Engineer: What is the target, and what do we know of its site?

Analyst: It is a DUF4942 domain-containing protein from Enterobacteriaceae, possibly just one domain of it, and the site is made of helices and adjoining loops. Every structure and every change in binding discussed here is a prediction rather than a measurement.

Engineer: The target sequence is: EDGIRTMLNLLNDRHKYLSERVYGLFKALSPAHKTNKTNGFSERLIIADCISDFWRDSVSVNYRKEDYIDDLRVMLHFFAHKEFITINRTAEMLSAAYRANDCQTGDWMNVDGNLMRVKMFKNGNVHFEIHPDVAWKLNEVLA

The binder is a nanobody, numbered sequentially along its chain, and starts as: EVQLVESGGGLVQAGGSLRLSCVASGITIENNILAWYRQPPGNERDWVATILGELTSAADSVKGRFTVSRDNAKNTLYLQMNSLEPEDTATYYCWDYYTKIWGQGTLVTVSS

A model of the two together, with the target as the first chain:
């Protein structure tokens, strides 16, 4: 009874934390991984241990990180004036990119309608490049 | 239980205005991501506009004519629709990102 009520309250409180989760993720990632290269995508985010497993034609994503990456992708769609109801989970997005690259790592792949590029590494790291104008607008939300 | 209830739809002549409301219960809309979608008769559901905090984003087809806003004290999301065109005829839905819950919809009919 009380456990069920407490769980429902926690589920409701989950919505109060979107901005805090996005804020925490961006703050933790932005200063440590920012590069100022001018090759069309100047904001680089490196997520260590992002891929938990490589399979024949798919990848699994670290469950502790996937929701944050999904939230980041939603924010990117928001600032690009794109709808986001049909955004798949990050594991499915990365798996599609993996298959599109003949199940190989090490190459930049355009994803999410070119809102980002991703580069997967066999050690499980993933580099994300996002358009600097979109990254700048994310900073305005975080202010 | 989470609910979103739209209202304010109706028949309006081209060039007119309407304001739609979406009252939320079971969730707090402050600092949440909420959106308006619409489904024209016989067509797929299309994105209209999204609000995040004080920031908004809108589809090109409604940019400059429709404004999304919210009243946190009333836990209510609004869509102000101006310069309505017959192509805006649709059932309008509000949607919550976190719960993935839709409202029941409110019908807007724009006559020429």
């Amino acid at each position: 009874e009380d456990g069920i009520r407490t769980m429902l309250n926690l589920l409701n409180d989950r919505h109060k934390y979107l901005s805090e989760r996005v804020y925490g993720l961006f703050k933790a990632l932005s200063p440590a991984h920012k590069t100022n290269k001018t090759n069309g995508f100047s904001e680089r985010l490196i997520i260590a241990d992002c891929i938990s497993d490589f399979w024949r034609d798919s990848v699994s994503v670290n469950y502790r990180k996937e929701d944050y990456i999904d939230d980041l992708r939603v924010m990117l769609h928001f600032f690009a004036h794109k709808e986001f109801i049909t955004i798949n989970r990050t594991a499915e997005m990365l798996s599609a990119a993996y298959r599109a690259n003949d199940c190989q790592t090490g190459d930049w792949m355009n994803v999410d309608g070119n809102l980002m590029r991703v580069k997967m590494f066999k050690n499980g790291n993933v580099h994300f490049e996002i358009h600097p104008d979109v990254a700048w607008k994310l900073n305005e939300v975080l202010a | 239980e989470v609910q979103l209830v739209e209202s304010g739809g109706g028949l309006v002549q081209a060039g007119g205005s309407l304001r739609l409301s979406c009252v939320a219960s079971g969730i707090t809309i402050e600092n949440n991501i909420l959106a308006w979608y619409r489904q024209p008769p016989g067509n797929e559901r299309d994105w209209v506009a999204t609000i995040l905090g004080e920031l908004t984003s809108a589809a090109d087809s409604v940019k400059g004519r429709f404004t999304v806003s919210r009243d946190n004290a009333k836990n209510t999301l609004y869509l102000q629709m101006n310069s309505l065109e017959p192509e805006d005829t649709a059932t309008y839905y509000c949607w919550d990102y976190y719960t993935k819950i839709w409202g029941q919809g409110t019908l807007v009919t724009v006559s020429s």

Round one makes p.Leu52Ile and p.Leu55Met in CDR2, with p.Lys100Asn in CDR3. How does it fare?

Analyst: It ranks worse than the start, which remains the best design so far. The mutations reshape two hydrophobic side chains and remove a positive charge, but neither design docks convincingly, so there are no reliable contacts to compare.

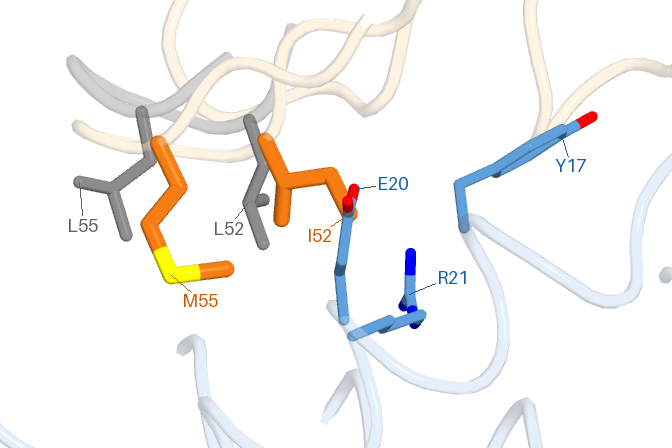
Mutations p.Leu52Ile and p.Leu55Met near target Tyr17, Glu20 and Arg21, with the old binder laid onto the new pose, old side chains gray, new ones orange and target residues blue. Dashes in these pictures mark polar contacts in a single prediction; the text goes by what most predictions agree on, which may be fewer bonds.

Engineer: Round two is p.Gly53Leu in CDR2, on its own.

Analyst: The predicted effect is negative. Leucine adds hydrophobic bulk where there was no side chain, yet the binder's placement stays uncertain.

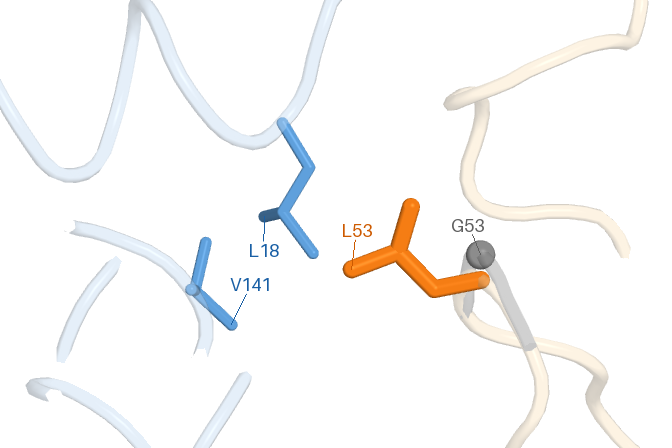
Mutation p.Gly53Leu with target Leu18 and Val141.

Engineer: What about round three, with p.Ile51Asp and p.Leu52Tyr in CDR2 and p.Tyr97Phe in CDR3?

Analyst: It underperforms the start in silico. CDR2 gains a charge and an aromatic ring while CDR3 loses a hydroxyl. Without a dependable pose, I cannot say which matters.

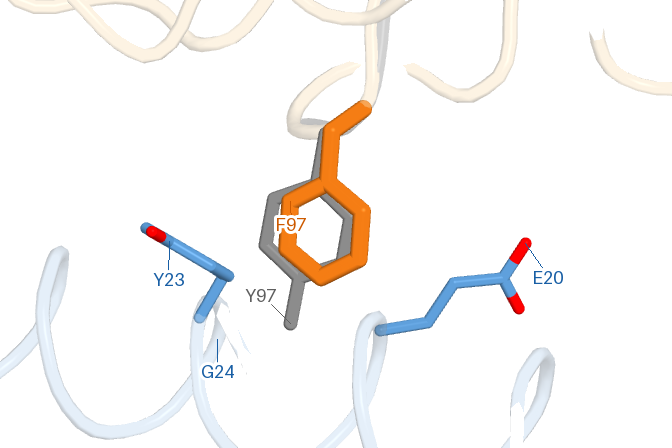
Mutation p.Tyr97Phe near target Glu20, Tyr23 and Gly24, with the old binder laid onto the new pose.

Engineer: Round four pairs p.Leu55Glu with p.Lys100Asn.

Analyst: That is a poorer predicted binder than the start. Both mutations make the nanobody more negative, and it still finds no settled position.

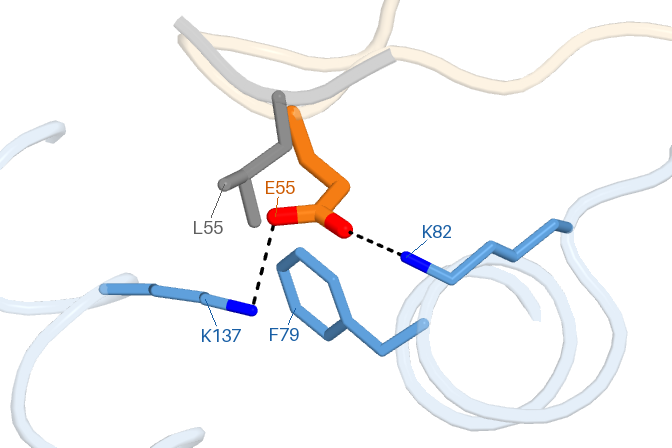
Mutation p.Leu55Glu near target Phe79, Lys82 and Lys137, with the old binder laid onto the new pose.

Engineer: And round five, p.Leu52Ile with p.Thr99Ser in CDR3?

Analyst: The pair is expected to hurt. One moves a side-chain branch and the other removes a methyl group, but the docking is too doubtful to explain the result.

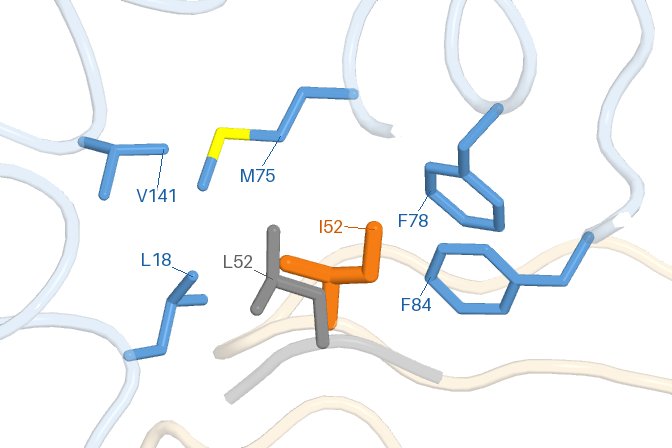
Mutation p.Leu52Ile with target Leu18, Met75, Phe78, Phe84 and Val141.

Engineer: Round six is p.Thr50Glu, at the beginning of CDR2.

Analyst: It ranks worse, so we keep the starting sequence. A small polar residue becomes a longer, charged one, with no trustworthy interface before or after.

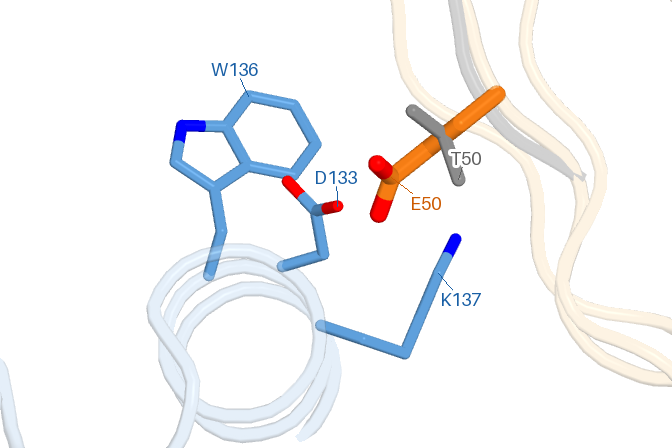
Mutation p.Thr50Glu near target Asp133, Trp136 and Lys137, with the old binder laid onto the new pose.

Engineer: Round seven combines p.Asn31Gln in CDR1 with p.Gly53Leu and p.Leu55Glu. What happens?

Analyst: It outperforms the start in silico and becomes the best design so far. A credible pose now appears. Binder Leu53 rests against target Leu18, while binder Glu55 lies on target Phe78 and forms a salt bridge with Lys137. Binder Gln31 only grazes target Tyr17 and Leu18.

Hydrophobic packing beside a charge pair plausibly anchors CDR2. Still, the mutations at 53 and 55 each appeared in a poorer design earlier, so their value may depend on context, and none of the three can take sole credit.

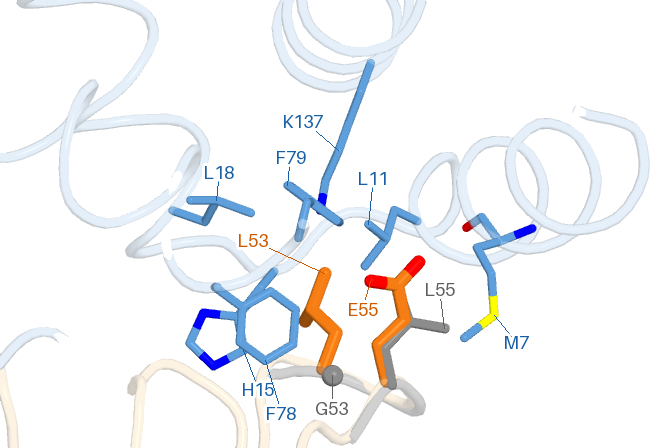
Mutations p.Leu55Glu and p.Gly53Leu near target Met7, Leu11, His15, Leu18, Phe78, Phe79 and Lys137, with the old binder laid onto the new pose.

Engineer: Round eight adds only p.Ser57Gly, in CDR2.

Analyst: The predicted effect is large and positive, and we carry it forward. The serine sat against target Phe78 and His81, whereas glycine just brushes Phe78 and Lys82. The binder shifts, bringing its Leu52 onto target Met75 and its Leu53 onto Val141. Binder Thr28 also gains a main-chain hydrogen bond with the backbone of target His15.

My inference is that removing the side chain, or freeing the backbone, lets the nanobody seat more fully. Giving up a local contact can allow better ones elsewhere.

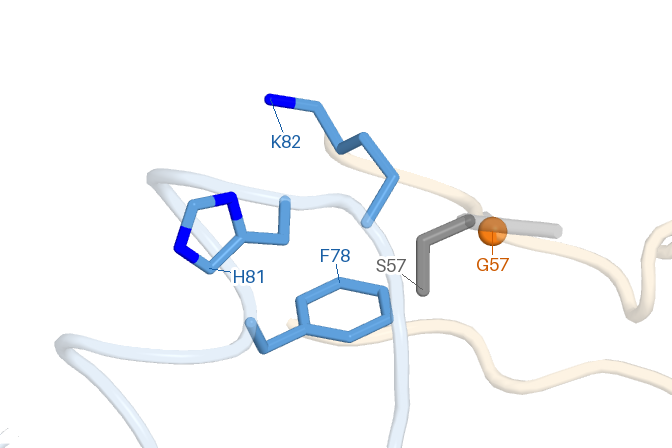
Mutation p.Ser57Gly with target Phe78, His81 and Lys82.

Engineer: Round nine changes each CDR, with p.Gly26Ser, p.Glu54Asp and p.Tyr98Phe.

Analyst: This ranks better, and all three stay. Binder Gly26 only skimmed target Asp13 and His15, but Ser26 hydrogen-bonds to His15, backbone to backbone. Position 54 has no lasting target contact with either acid. Binder Phe98 keeps the tyrosine's packing against target Tyr17, Leu18, Arg21 and Asp71, suggesting the hydroxyl is dispensable.

Elsewhere, binder Ala35, Leu52 and Asn75 gain contact with target Phe84, Leu18 and Arg14, respectively. The benefit cannot be assigned to one mutation.

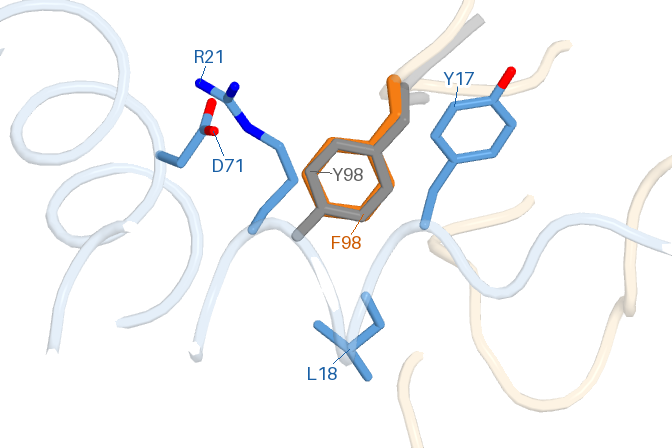
Mutation p.Tyr98Phe with target Tyr17, Leu18, Arg21 and Asp71.

Engineer: How does round ten do, with p.Thr50Met, p.Leu52Ile and p.Gly57Asp, all in CDR2?

Analyst: It is a far poorer predicted binder than the round-nine design, and we discard it. The pose becomes unreliable. Binder Thr50 had fitted against target Phe78 and Phe84, and binder Leu52 among Leu18, Met75, Phe78 and Phe79. A longer methionine or a differently branched isoleucine may not fit that hydrophobic surface. Aspartate also puts a side chain back at 57, where removing one was favorable. Any of these could be responsible.

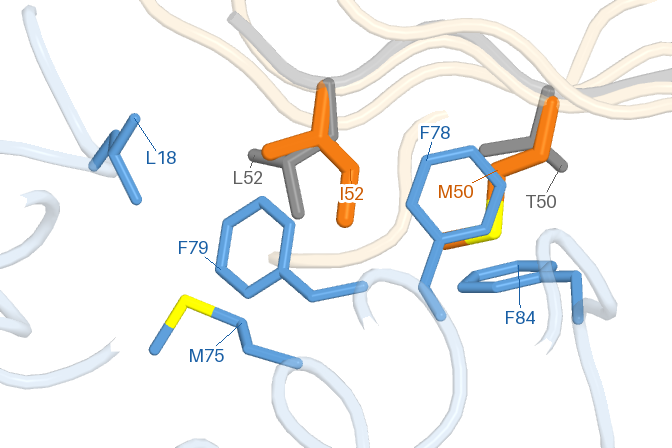
Mutations p.Leu52Ile and p.Thr50Met near target Leu18, Met75, Phe78, Phe79 and Phe84, with the variant laid onto the earlier design's pose.

Engineer: Round eleven has p.Ile27Met and p.Gln31Val in CDR1, and p.Trp95Ile in CDR3.

Analyst: These are expected to hurt badly, and are dropped. Again the docking loses its definition. Binder Ile27 had leaned on target Tyr17, and binder Trp95 on Phe84. Binder Gln31 had touched target Lys16, made backbone hydrogen bonds with Tyr17 and Leu18, and hydrogen-bonded to both the backbone and side chain of Ser19.

Valine has no polar side chain to offer Ser19, and isoleucine lacks tryptophan's broad ring. Both are plausible causes, but neither is tested alone.

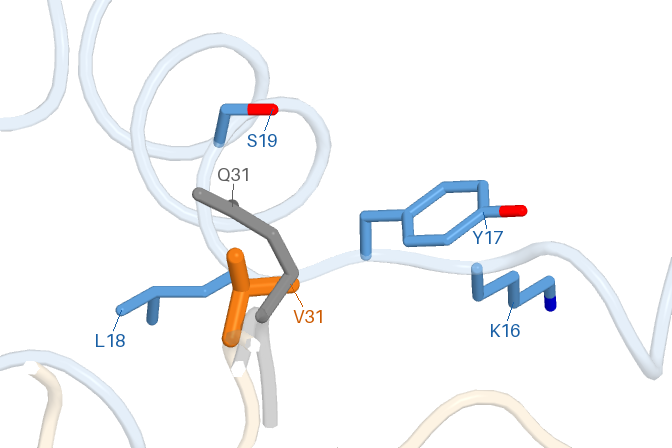
Mutation p.Gln31Val with target Lys16, Tyr17, Leu18 and Ser19.

Engineer: Round twelve brings p.Ser26Trp and p.Ala35Tyr in CDR1, plus p.Phe98Val.

Analyst: It ranks far worse, leaving round nine as the best design so far. Binder Trp26 loses the serine's backbone bond to target His15 and finds no stable partner. Binder Tyr35 meets target Ile85 instead of Phe84, and binder Val98 picks up Lys16 but loses Asp71.

The pose moves, breaking the backbone bonds from binder Thr28 to target His15 and from binder Gln31 to Tyr17 and Leu18. New contacts from binder Asn32, Ile33 and Leu53 apparently do not compensate. Added bulk in CDR1 and lost bulk in CDR3 may both disturb the fit.

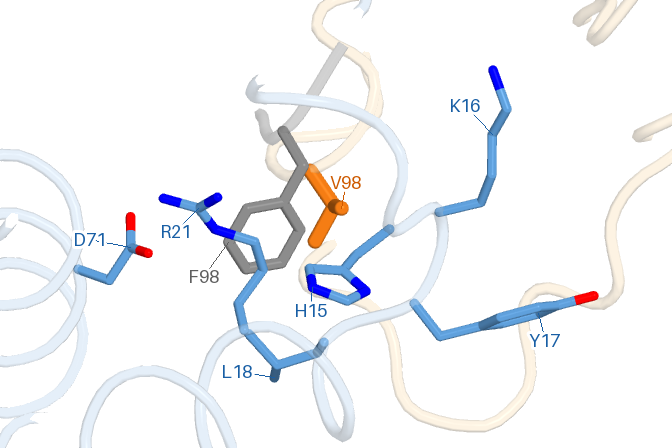
Mutation p.Phe98Val with target His15, Lys16, Tyr17, Leu18, Arg21 and Asp71.

Engineer: In round thirteen, p.Phe98Val comes with p.Ile33Leu in CDR1 and p.Leu53Met.

Analyst: The predicted effect is strongly negative, so none is kept. Binder Leu33 still touches target Phe84, as isoleucine did. Binder Met53 retains target Val141 but trades Leu18 for Glu140, a less natural partner for a hydrophobic side chain. Binder Val98 again gains target Lys16 and loses Asp71. Binder Ser26 and Thr28 lose their backbone bonds to target His15, despite new contacts nearby.

Both designs with Val98 fare much worse, which suggests the ring's reach matters, though other mutations accompany it each time.

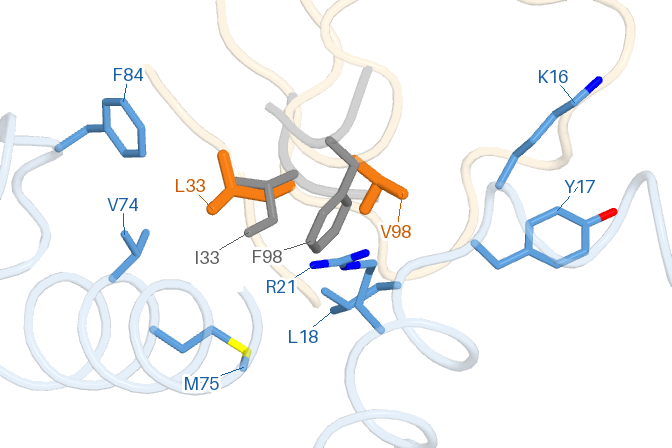
Mutations p.Phe98Val and p.Ile33Leu with target Lys16, Tyr17, Leu18, Arg21, Val74, Met75 and Phe84.

Engineer: What of round fourteen, with p.Thr28Asp in CDR1, p.Glu55Met and p.Thr99Asn?

Analyst: It underperforms the round-nine design in silico and is set aside. Binder Met55 keeps the glutamate's packing on target Phe79 and Lys82, but cannot form its salt bridges with Lys82 and Lys137. That is a likely cost, though not an isolated one.

Binder position 28 swaps its backbone bond with target His15 for a bond and packing with Tyr17. Binder Asn99 hydrogen-bonds to the backbone of target Lys16, where threonine lay against Tyr17. Binder Ser26 also loses its bond to His15, while Ile27 loses its packing and Gln31 its backbone bond with Tyr17.

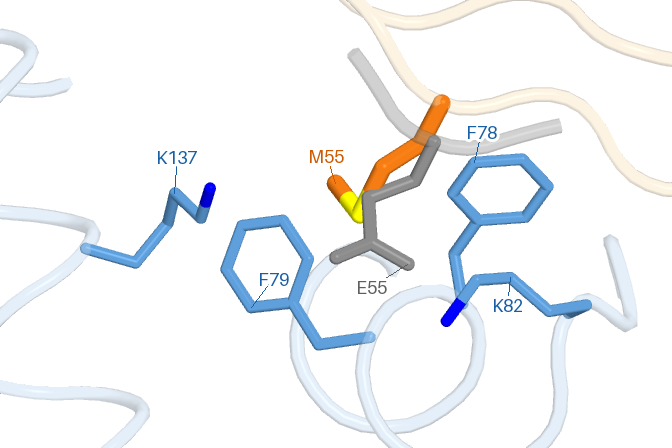
Mutation p.Glu55Met with target Phe78, Phe79, Lys82 and Lys137.

Engineer: Round fifteen pairs p.Ile29Val in CDR1 with p.Thr99Asn.

Analyst: This is a better predicted binder, and both are kept. Position 29 makes no consistent target contact either way. Binder Asn99 leaves target Tyr17 to lie against Lys16 and hydrogen-bond to its backbone, a good use of an amide beside a loop. Binder Val2, Gln31 and Leu53 gain packing on target His15, Tyr17 and Phe79, respectively.

Binder Ser26 and Thr28 lose their backbone bonds to His15, and Ile27 leaves Tyr17, so those contacts seem negotiable. Asn99 appears in round fourteen too, which points to its companions as the trouble there, although Val29 could contribute here.

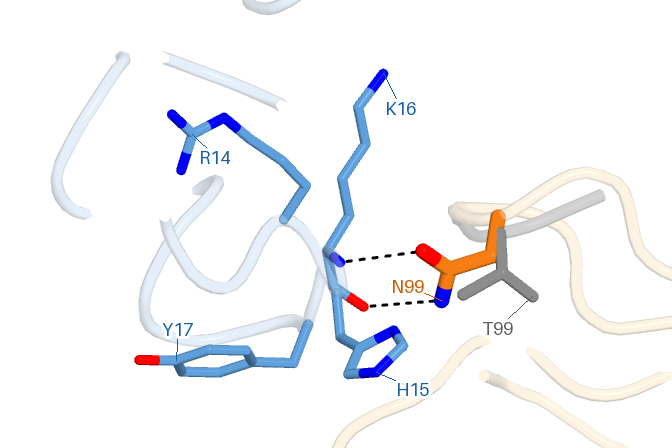
Mutation p.Thr99Asn with target Arg14, His15, Lys16 and Tyr17.

Engineer: Which design is best overall?

Analyst: The round-fifteen design, which ranks far better than the start and has a confidently predicted interface. It carries p.Gly26Ser, p.Ile29Val, p.Asn31Gln, p.Gly53Leu, p.Glu54Asp, p.Leu55Glu, p.Ser57Gly, p.Tyr98Phe and p.Thr99Asn.

Its sequence is: EVQLVESGGGLVQAGGSLRLSCVASSITVEQNILAWYRQPPGNERDWVATILLDETGAADSVKGRFTVSRDNAKNTLYLQMNSLEPEDTATYYCWDYFNKIWGQGTLVTVSS

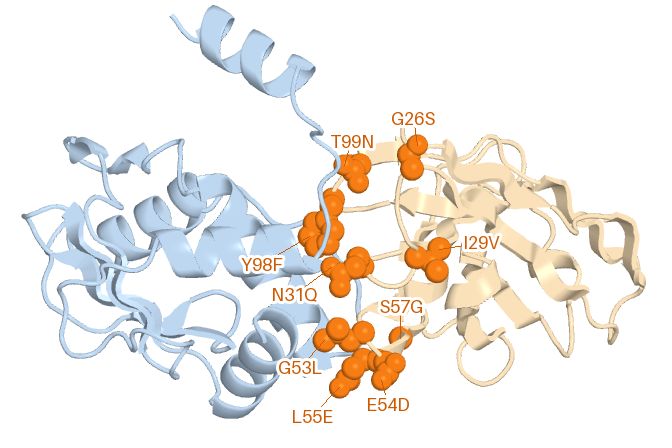
The whole final complex, with the target pale blue, the binder pale orange and side chains that differ from the start as orange spheres.

Engineer: So what does this target want from a binder?

Analyst: The predictions favor close hydrophobic packing with polar anchors around it. Binder Leu52 and Leu53 together cover target Leu18, Met75, Phe78, Phe79 and Val141, while binder Ile33, Ala35, Trp47 and Thr50 gather around target Phe84. They favor an acid at binder position 55, facing target Lys82 and Lys137, and glycine at 57, the clearest single gain.

In CDR3, the favored design has aromatic rings, with Tyr97 hydrogen-bonding to target Asp71 and Phe98 spanning Lys16, Tyr17, Leu18, Arg21 and Asp71. Amides at binder positions 31 and 99 supply hydrogen bonds to target Ser19 and the Lys16 backbone.

The predictions argue against a side chain at 57 and, less firmly because the mutations come in groups, against bulk at 26, 35 or 50, reshaping Leu52 or Leu53, shrinking Trp95 or Phe98, and making 31 or 55 hydrophobic.